# Reshaping a nanobody against a KfrA domain protein

The target is a protein from Burkholderiales that contains a KfrA N-terminal DNA-binding domain.

Target sequence: MTNQYPEVLARLRTDISLTVERLHAGTSPSEIANGLLAQGLTTMEIVIVFREATGASIRDLKGFGQWWSERGVTDRDAFDSWAAKAFLQ

Starting nanobody: QVQLVESGGGLVQAGGSLRLSCAASGSIGNVLAMGWYRQAPGKQRELVATILKTGLEIYADSVKGRFTISRDNAKNTVYLQMNSLKPEDTAVYYCRHYSTGGGKYPSYWGQGTQVTVSS

A model of the two together, with the target as the first chain:
Amino acid sequence: MTNQYPEVLARLRTDISLTVERLHAGTSPSEIANGLLAQGLTTMEIVIVFREATGASIRDLKGFGQWWSERGVTDRDAFDSWAAKAFLQ
Amino acid sequence: QVQLVESGGGLVQAGGSLRLSCAASGSIGNVLAMGWYRQAPGKQRELVATILKTGLEIYADSVKGRFTISRDNAKNTVYLQMNSLKPEDTAVYYCRHYSTGGGKYPSYWGQGTQVTVSS
């Protein structure tokens, strides 16, 4: 019943904007993701940030959890290789 | 390569309005975001507004409710409607374009357009 997505986007606007800037400055997706986790974002919020920052489809984002845990990226090279295919090409 | 050309700046009295345009040309590619930054003398360049590929609009707190970003994808053009202008909005306004293609994330800046708001 309650739709909270617009409120989530409002809360995440700064993170989304900074993520666009960091990607274009050459910061790896794994570093960005780990940084967002350290700031206290949930996994779902981090996925939303990347969704908005890259325009990646939900289908392409299904792999996000493959190299991800509650403590962050489990394999940075693998995560970044996946990200390059999912939302960087 | 992409070239960005800003237009629409000028001198305006406080309370007035201006509409900035930024036309992109060249090998534009897949556009992820387009936006506006500004730099006042002696200050760092700051984000004013960005519109993302998803349609999400992001504004600096200082301009919320007064400025509106929009785009015309057919013309590869982004706009900034600036209403209720204040002297503190005086700055050079720069268009920025974020793209992707060929495994890279290029971004581009325009040369800037001056906005001066007199009291």
């Amino acid at each position: 019943m309650t739709n909270q997505y617009p409120e989530v986007l409002a809360r995440l606007r700064t993170d989304i904007s900074l993520t666009v800037e960091r990607l274009h400055a050459g910061t790896s997706p794994s570093e960005i993701a780990n940084g967002l986790l350290a700031q206290g974002l949930t996994t779902m919020e981090i996925v939303i940030v990347f969704r908005e920052a890259t325009g990646a489809s939900i289908r392409d984002l299904k792999g996000f959890g493959q190299w991800w845990s509650e403590r962050g990226v489990t394999d940075r090279d693998a995560f970044d290789s996946w990200a390059a295919k999912a939302f960087l090409q | 390569q992409v070239q960005l050309v800003e237009s629409g700046g000028g001198l305006v009295q406080a309370g007035g309005s201006l509409r900035l345009s930024c036309a992109a040309s060249g090998s534009i590619g897949n556009v992820l975001a387009m936006g506006w930054y500004r730099q006042a003398p002696g200050k760092q360049r700051e984000l004013v507004a960005t519109i993302l590929k998803t349609g999400l609009e992001i504004y600096a707190d200082s301009v919320k409710g007064r400025f509106t970003i929009s785009r015309d994808n057919a013309k590869n053009t982004v706009y900034l409607q600036m209403n209720s202008l204040k002297p503190e909005d005086t700055a050079v306004y720069y268009c920025r374009h974020y793209s992707t293609g060929g495994g890279k994330y290029p971004s581009y800046w325009g040369q800037g357009t001056q906005v001066t708001v007199s009291s």

Numbering runs sequentially along each chain, without antibody conventions. The site follows a target helix from Leu9 to Ala25, and includes a second helical patch around Glu52 and a loop around Leu88. The nanobody meets it mainly through CDR2 and CDR3.

Every effect rests on how a model rates the interface, so structures and outcomes alike are computed, not measured. At each step we mutate the parent sequence, the best design so far, and compare the two.

## Step 1: Y105N

We begin with Y105N in CDR3, which is expected to hurt badly. The binder's Tyr105 lies against target Leu23, His24 and Leu88, whereas the small, polar asparagine only grazes the first two. Binder residues 98 and 99 also lose hold of His24, suggesting that the ring steadies the loop.

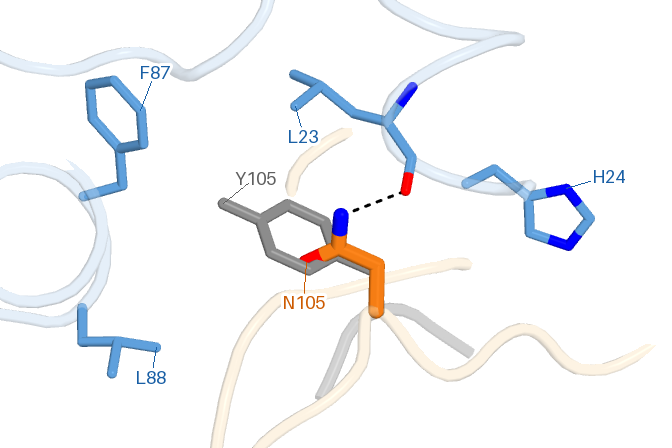
Y105N beside target Leu23, His24 and Leu88, with the old side chain gray, the new one orange and the target blue. Only one of the repeated predictions is pictured each time, with dashes for its possible hydrogen bonds; a bond that most other predictions lack is treated as absent in the text.

## Step 2: T54D and T100S

Together, T54D and T100S are expected to hurt severely. In the parent sequence, CDR2's Thr54 hydrogen-bonds to target Glu52, and CDR3's Thr100 to the backbone of target Leu88. The variant has no reliable placement. Aspartate beside a glutamate could be repelled, though we cannot separate the two mutations.

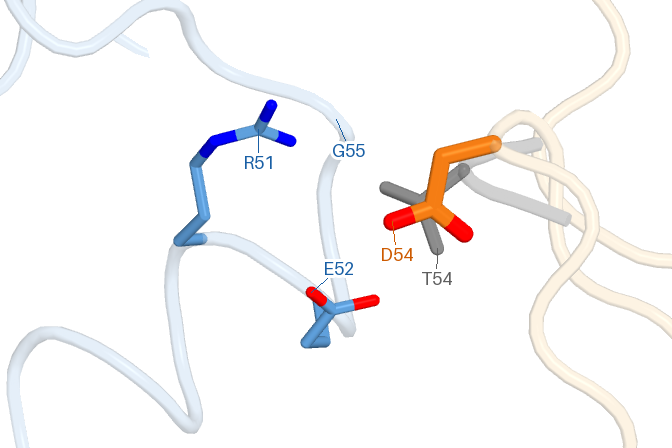
T54D laid onto the earlier pose, near target Arg51, Glu52 and Gly55.

## Step 3: L32Y and Y105S

Next come L32Y and Y105S, a pair expected to hurt. In CDR1, Tyr32 rests on target Thr54 just as leucine does. Ser105 gives up the ring's packing for a backbone hydrogen bond to target His24, and losing that nonpolar cover may be the cost.

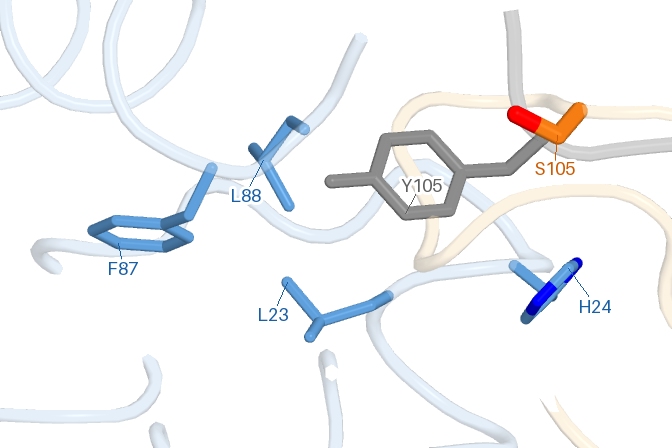
Y105S with target Leu23, His24, Phe87 and Leu88.

## Step 4: I58R

I58R, in CDR2, is expected to hurt a great deal. The isoleucine nestles against target Arg13, Ile16 and Ser17; with arginine, the model finds no convincing arrangement. A long, positive side chain probably fits poorly so close to Arg13.

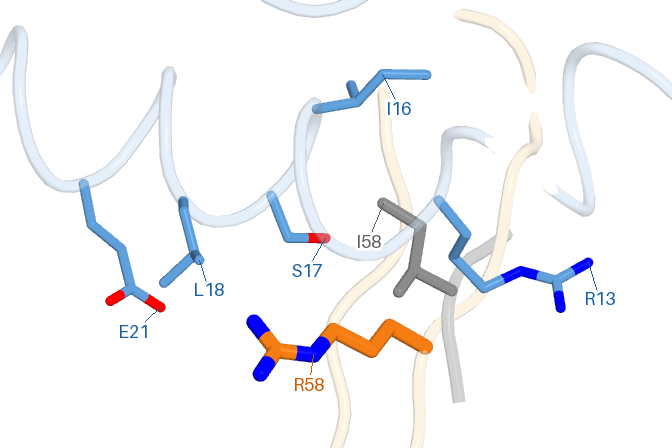
I58R near target Arg13, Ile16 and Ser17.

## Step 5: Y98L, S99G and T100G

Three neighboring CDR3 mutations, Y98L, S99G and T100G, are expected to help. Position 98 trades packing on target Val20 and His24 for His24 alone. Gly99 keeps the backbone hydrogen bond to His24, while Gly100 drops the one to target Leu88.

Meanwhile, binder Leu32 settles onto Val20 and His24, and binder Asn30 bonds to the backbone of target Gln89, although some packing elsewhere disappears. A slimmer CDR3 may let CDR1 approach. All three mutations enter the parent sequence.

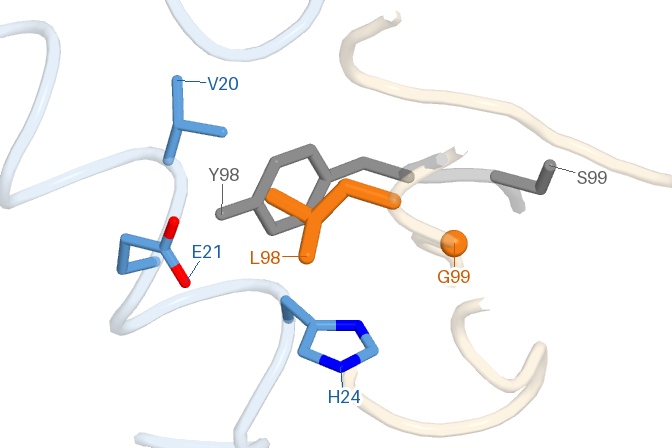
Y98L and S99G beside target Val20, Glu21 and His24.

## Step 6: G99S

Restoring serine with G99S is expected to hurt sharply. The backbone hydrogen bond to target His24 goes, as does binder Leu32's packing on Val20 and His24. Serine makes that same bond in the starting design, so the preference for glycine probably belongs to the remodeled loop.

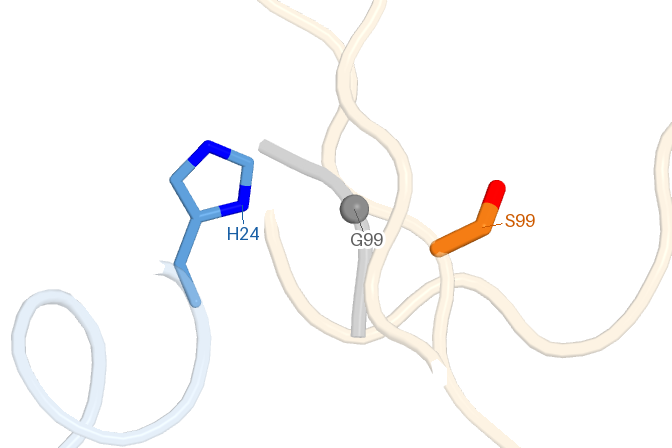
G99S next to target His24.

## Step 7: L98Y

Another reversal, L98Y, is expected to hurt. Leucine packs only on target His24, while tyrosine adds Val20 and Glu21 and hydrogen-bonds to the latter. Binder Leu32, however, shifts from His24 to target Leu23. The ring may crowd its neighbors; extra contacts alone do not make a better design.

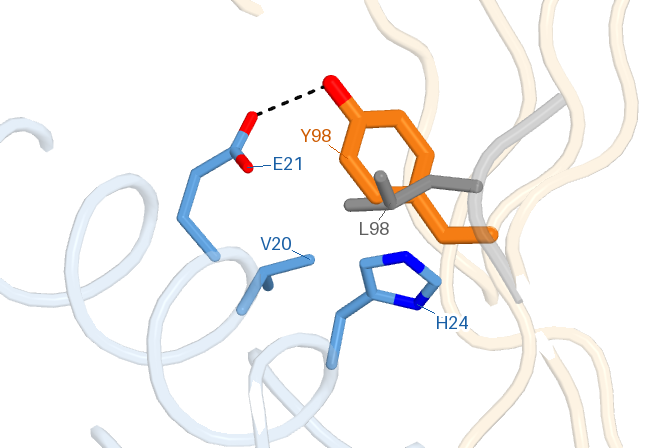
L98Y with target Val20, Glu21 and His24.

## Step 8: L52G, G103A and S107G

Combining L52G, G103A and S107G is expected to hurt heavily. Binder Leu52 covers target Val20, whereas Gly103 and Ser107 only skim the region around target His24. No dependable pose emerges. Removing the leucine's hydrophobic contact is one plausible cause among three.

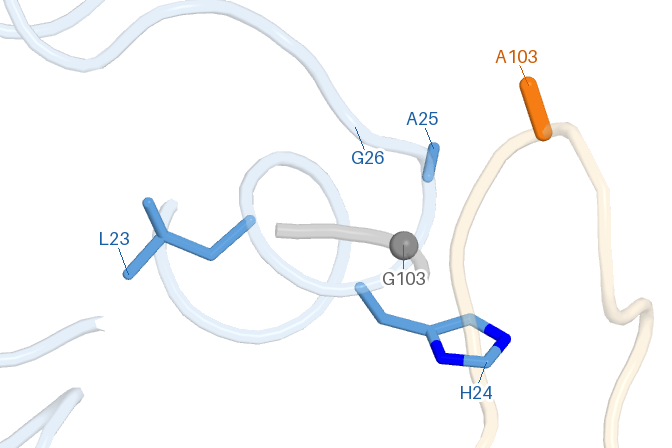
G103A laid onto the earlier pose, beside target Leu23 through Gly26.

## Step 9: L98F and G99S

L98F with G99S is expected to hurt. Phenylalanine adds target Val20 to the His24 contact, but Ser99 again loses its backbone bond, and binder Leu32 and Leu52 both leave Val20. Binder Lys64 also nears the like-charged target Arg13. The setback is smaller than with G99S alone, so the ring may partly compensate.

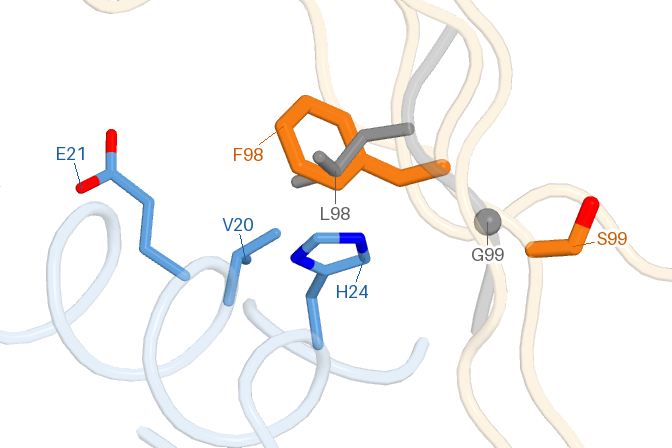
L98F and G99S near target Val20, Glu21 and His24.

## Step 10: T54V, R96K and L98P

The trio T54V, R96K and L98P is expected to hurt greatly, and the complex cannot be modeled with confidence. Valine lacks the hydroxyl that binder Thr54 can offer target Glu52. Lysine shortens the side chain that forms a salt bridge with target Glu21, and proline constrains the backbone where Leu98 meets target His24. Any could contribute.

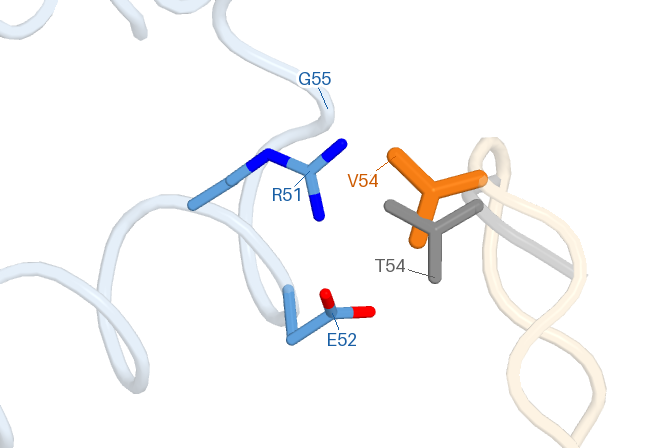
T54V beside target Arg51, Glu52 and Gly55.

## Step 11: L32T

Back in CDR1, L32T is expected to help. Leucine packs on target Val20 and His24, while the smaller threonine merely brushes target Ala53 and Thr54. Binder Leu52 regains contact with target Glu52, but the contacts do not clearly explain the gain. Thr32 joins the parent sequence.

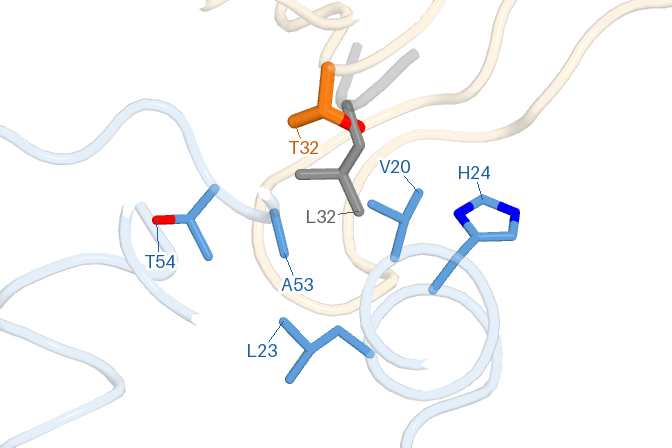
L32T among target Val20, His24, Ala53 and Thr54.

## Step 12: S107Y

With S107Y, the change is expected to hurt substantially. Serine hardly reaches target His24, and tyrosine packs against it. Binder Thr32 gains packing on target Thr54, but binder Leu52 comes off target Val20. The bulky ring may shift the whole nanobody.

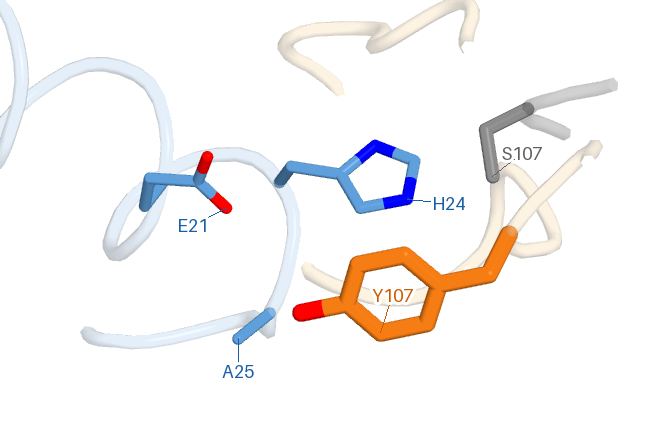
S107Y near target Glu21, His24 and Ala25.

## Step 13: I58E

Placing an acid in CDR2, I58E is expected to hurt markedly. Glutamate keeps isoleucine's packing on target Arg13 and hydrogen-bonds to Ser17, but forms no salt bridge. The binder's framework Tyr37 also loses its hydrogen bond to target Glu21. Since both charges fare poorly, position 58 seems to prefer a nonpolar side chain.

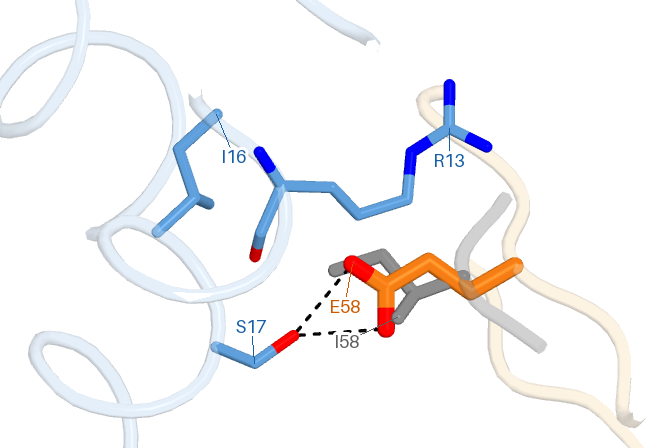
I58E with target Arg13, Ile16 and Ser17.

## Step 14: T32I and G100T

T32I paired with G100T is expected to hurt. Like threonine, Ile32 touches the target only lightly. Gly100 has no stable contact, whereas Thr100 packs on target Leu88 and bonds to the backbone of Gln89. These additions do not explain the decline; lost loop flexibility is one possibility.

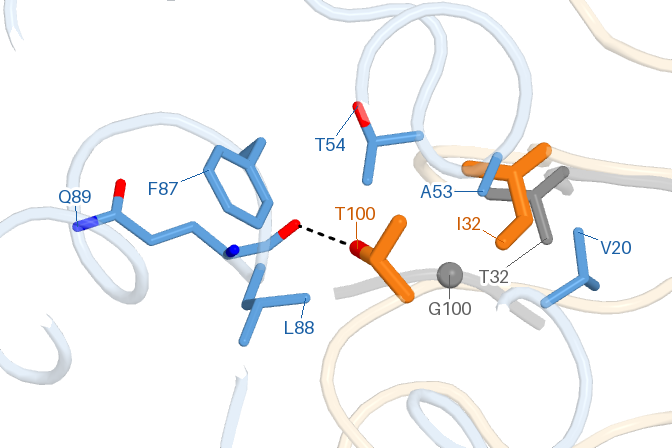
T32I and G100T with target Val20, Ala53, Thr54, Leu88 and Gln89.

## Step 15: T32I and G101L

Now T32I comes with G101L, and the pair is expected to help. Ile32 stays at the margin. Gly101 only grazes target Leu88 and Gln89, but leucine reaches in among target Leu23, His24, Thr54 and Leu88. Binder Gly102 and Gly103 gain backbone-to-backbone hydrogen bonds with Leu23 and His24 respectively, and binder Tyr105 adds a backbone bond to His24.

Binder Asn30 and Leu52 lose their contacts with target Gln89 and Glu52. The likeliest reading is that Leu101 anchors the loop in a largely nonpolar hollow, though it is never tested alone. Both mutations enter the parent sequence.

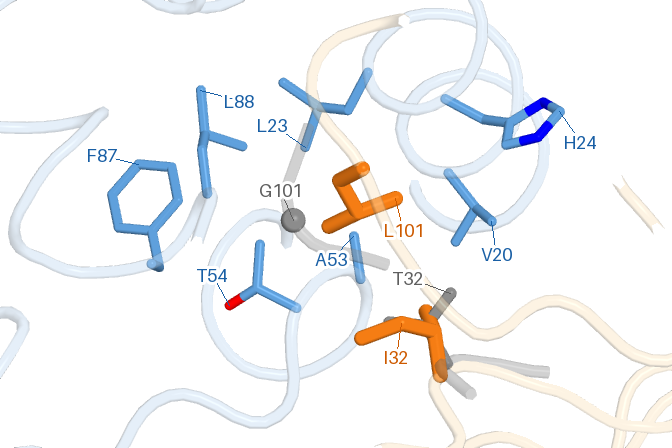
G101L and T32I with target Leu23, His24, Ala53, Thr54 and Leu88.

## Step 16: G100H

G100H is expected to make little difference. Glycine skims target His24, and histidine makes a backbone hydrogen bond to it. Binder Tyr105 loses its own bond there, and binder Leu52 leaves target Val20, so the changes may cancel. The parent sequence keeps glycine.

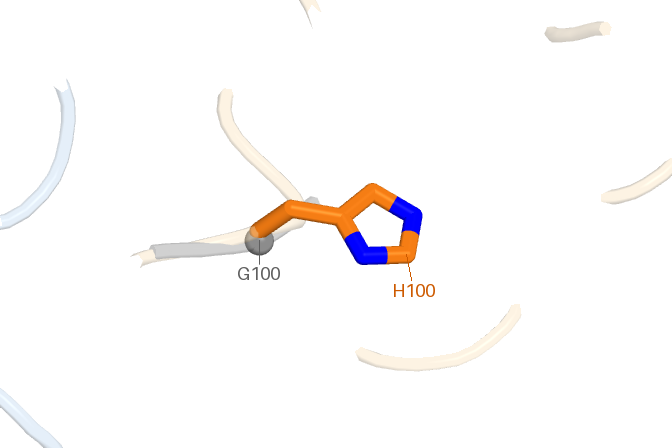
G100H, with no target residue near enough to draw.

## Step 17: L56P, G100H and Y105I

Taken together, L56P, G100H and Y105I are expected to hurt severely, leaving no credible pose. In the parent sequence, CDR2's Leu56 sits among target Leu9, Ile16 and Glu52, and Tyr105 bonds to target His24. Since G100H alone is neutral, suspicion falls on the short, rigid proline or the missing ring.

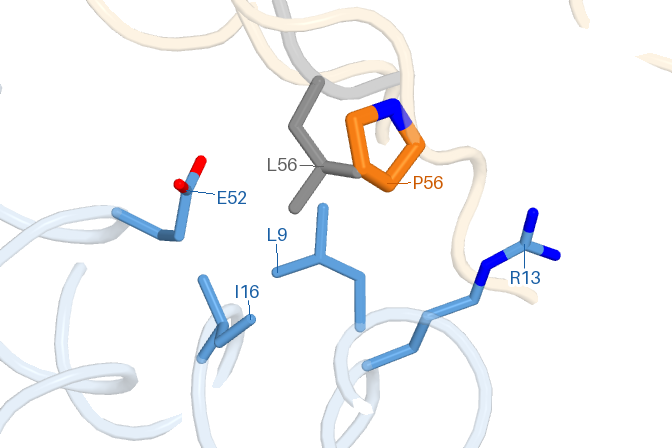
L56P near target Leu9, Arg13, Ile16 and Glu52.

## Step 18: E57D, G103D and S107Y

The combination of E57D, G103D and S107Y is expected to hurt badly. Asp57 retains the backbone bond to target Arg13 and adds a salt bridge, and Tyr107 again packs on target His24. But Asp103 loses glycine's backbone bond to His24, and binder Leu101 slips from target Thr54 and Leu88 toward Phe87. The loop appears to be unseated, and S107Y is already costly alone in step 12.

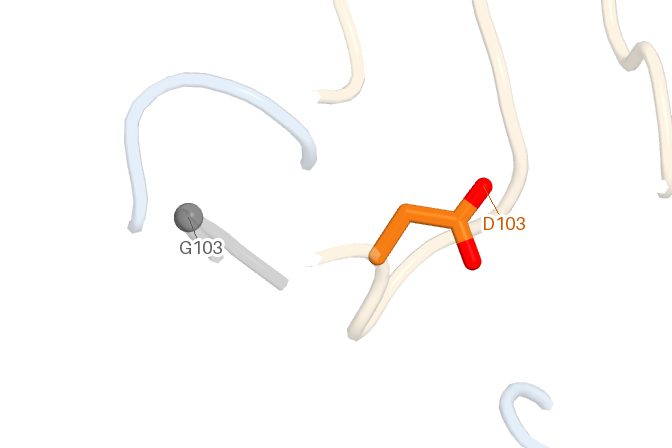
G103D, with the old binder laid onto the new pose and no target residue close enough to draw.

## Step 19: L52R, G102P and G103L

L52R, G102P and G103L are expected to hurt greatly, and no trustworthy placement results. Arginine puts charge where binder Leu52 covers target Val20. Proline and leucine replace the glycines that bond to the backbone of target Leu23 and His24, and may prevent that close approach. Their separate effects remain unknown.

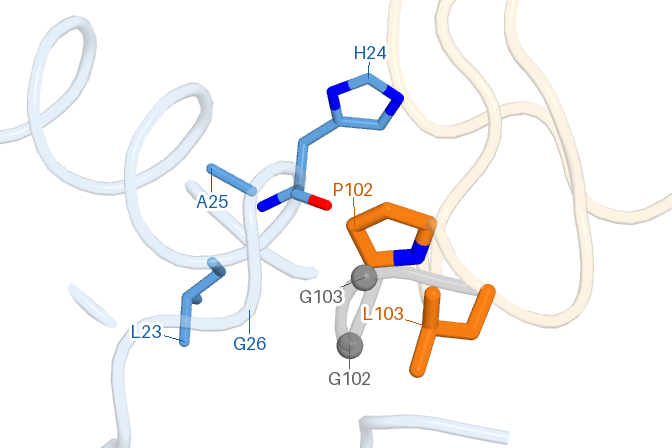
G102P and G103L laid onto the earlier pose, beside target Leu23 through Gly26.

## The resulting design

The best design comes from step 15 and differs from the start by L32I, Y98L, S99G, T100G and G101L. It is expected to be far better than the starting nanobody, and its interface is predicted with confidence.

Final sequence: QVQLVESGGGLVQAGGSLRLSCAASGSIGNVIAMGWYRQAPGKQRELVATILKTGLEIYADSVKGRFTISRDNAKNTVYLQMNSLKPEDTAVYYCRHLGGLGGKYPSYWGQGTQVTVSS

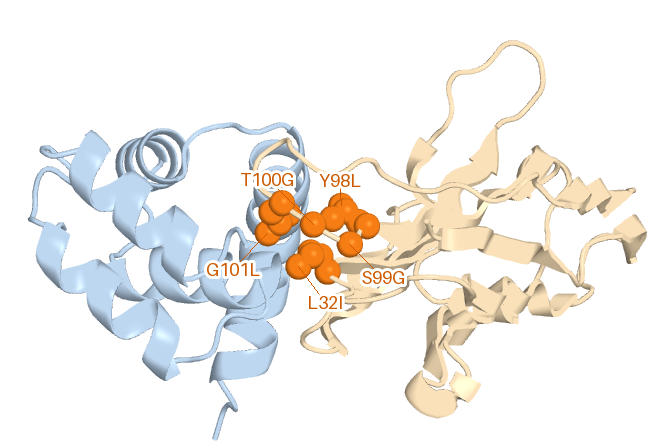
The final complex, with the target pale blue, the binder pale orange and the changed side chains as orange spheres.

## What this target wants

The predictions favor two main anchors. In CDR2, nonpolar Leu52, Leu56 and Ile58 lie along the target's Leu9, Ile16, Ser17 and Val20. Binder Thr54 offers a hydroxyl to target Glu52, and the backbone of binder Glu57 holds target Arg13.

In CDR3, they favor a hydrophobic side chain at 101, between target Leu23, His24, Thr54 and Leu88, with glycines at 99, 102 and 103 and Tyr105 retained. Leucine at 98 meets His24, while binder Arg96 pairs with target Glu21. Position 100 tolerates histidine, and CDR1 position 32 need not pack tightly.

They argue against charge at binder position 58, tyrosine at 98 or 107, serine at 99 in the remodeled loop, and a small polar residue at 105. Prolines in the contact loops and replacements for Thr54 also look risky, though these appear only in combinations. Above all, the predictions favor new contacts that leave the existing anchors seated.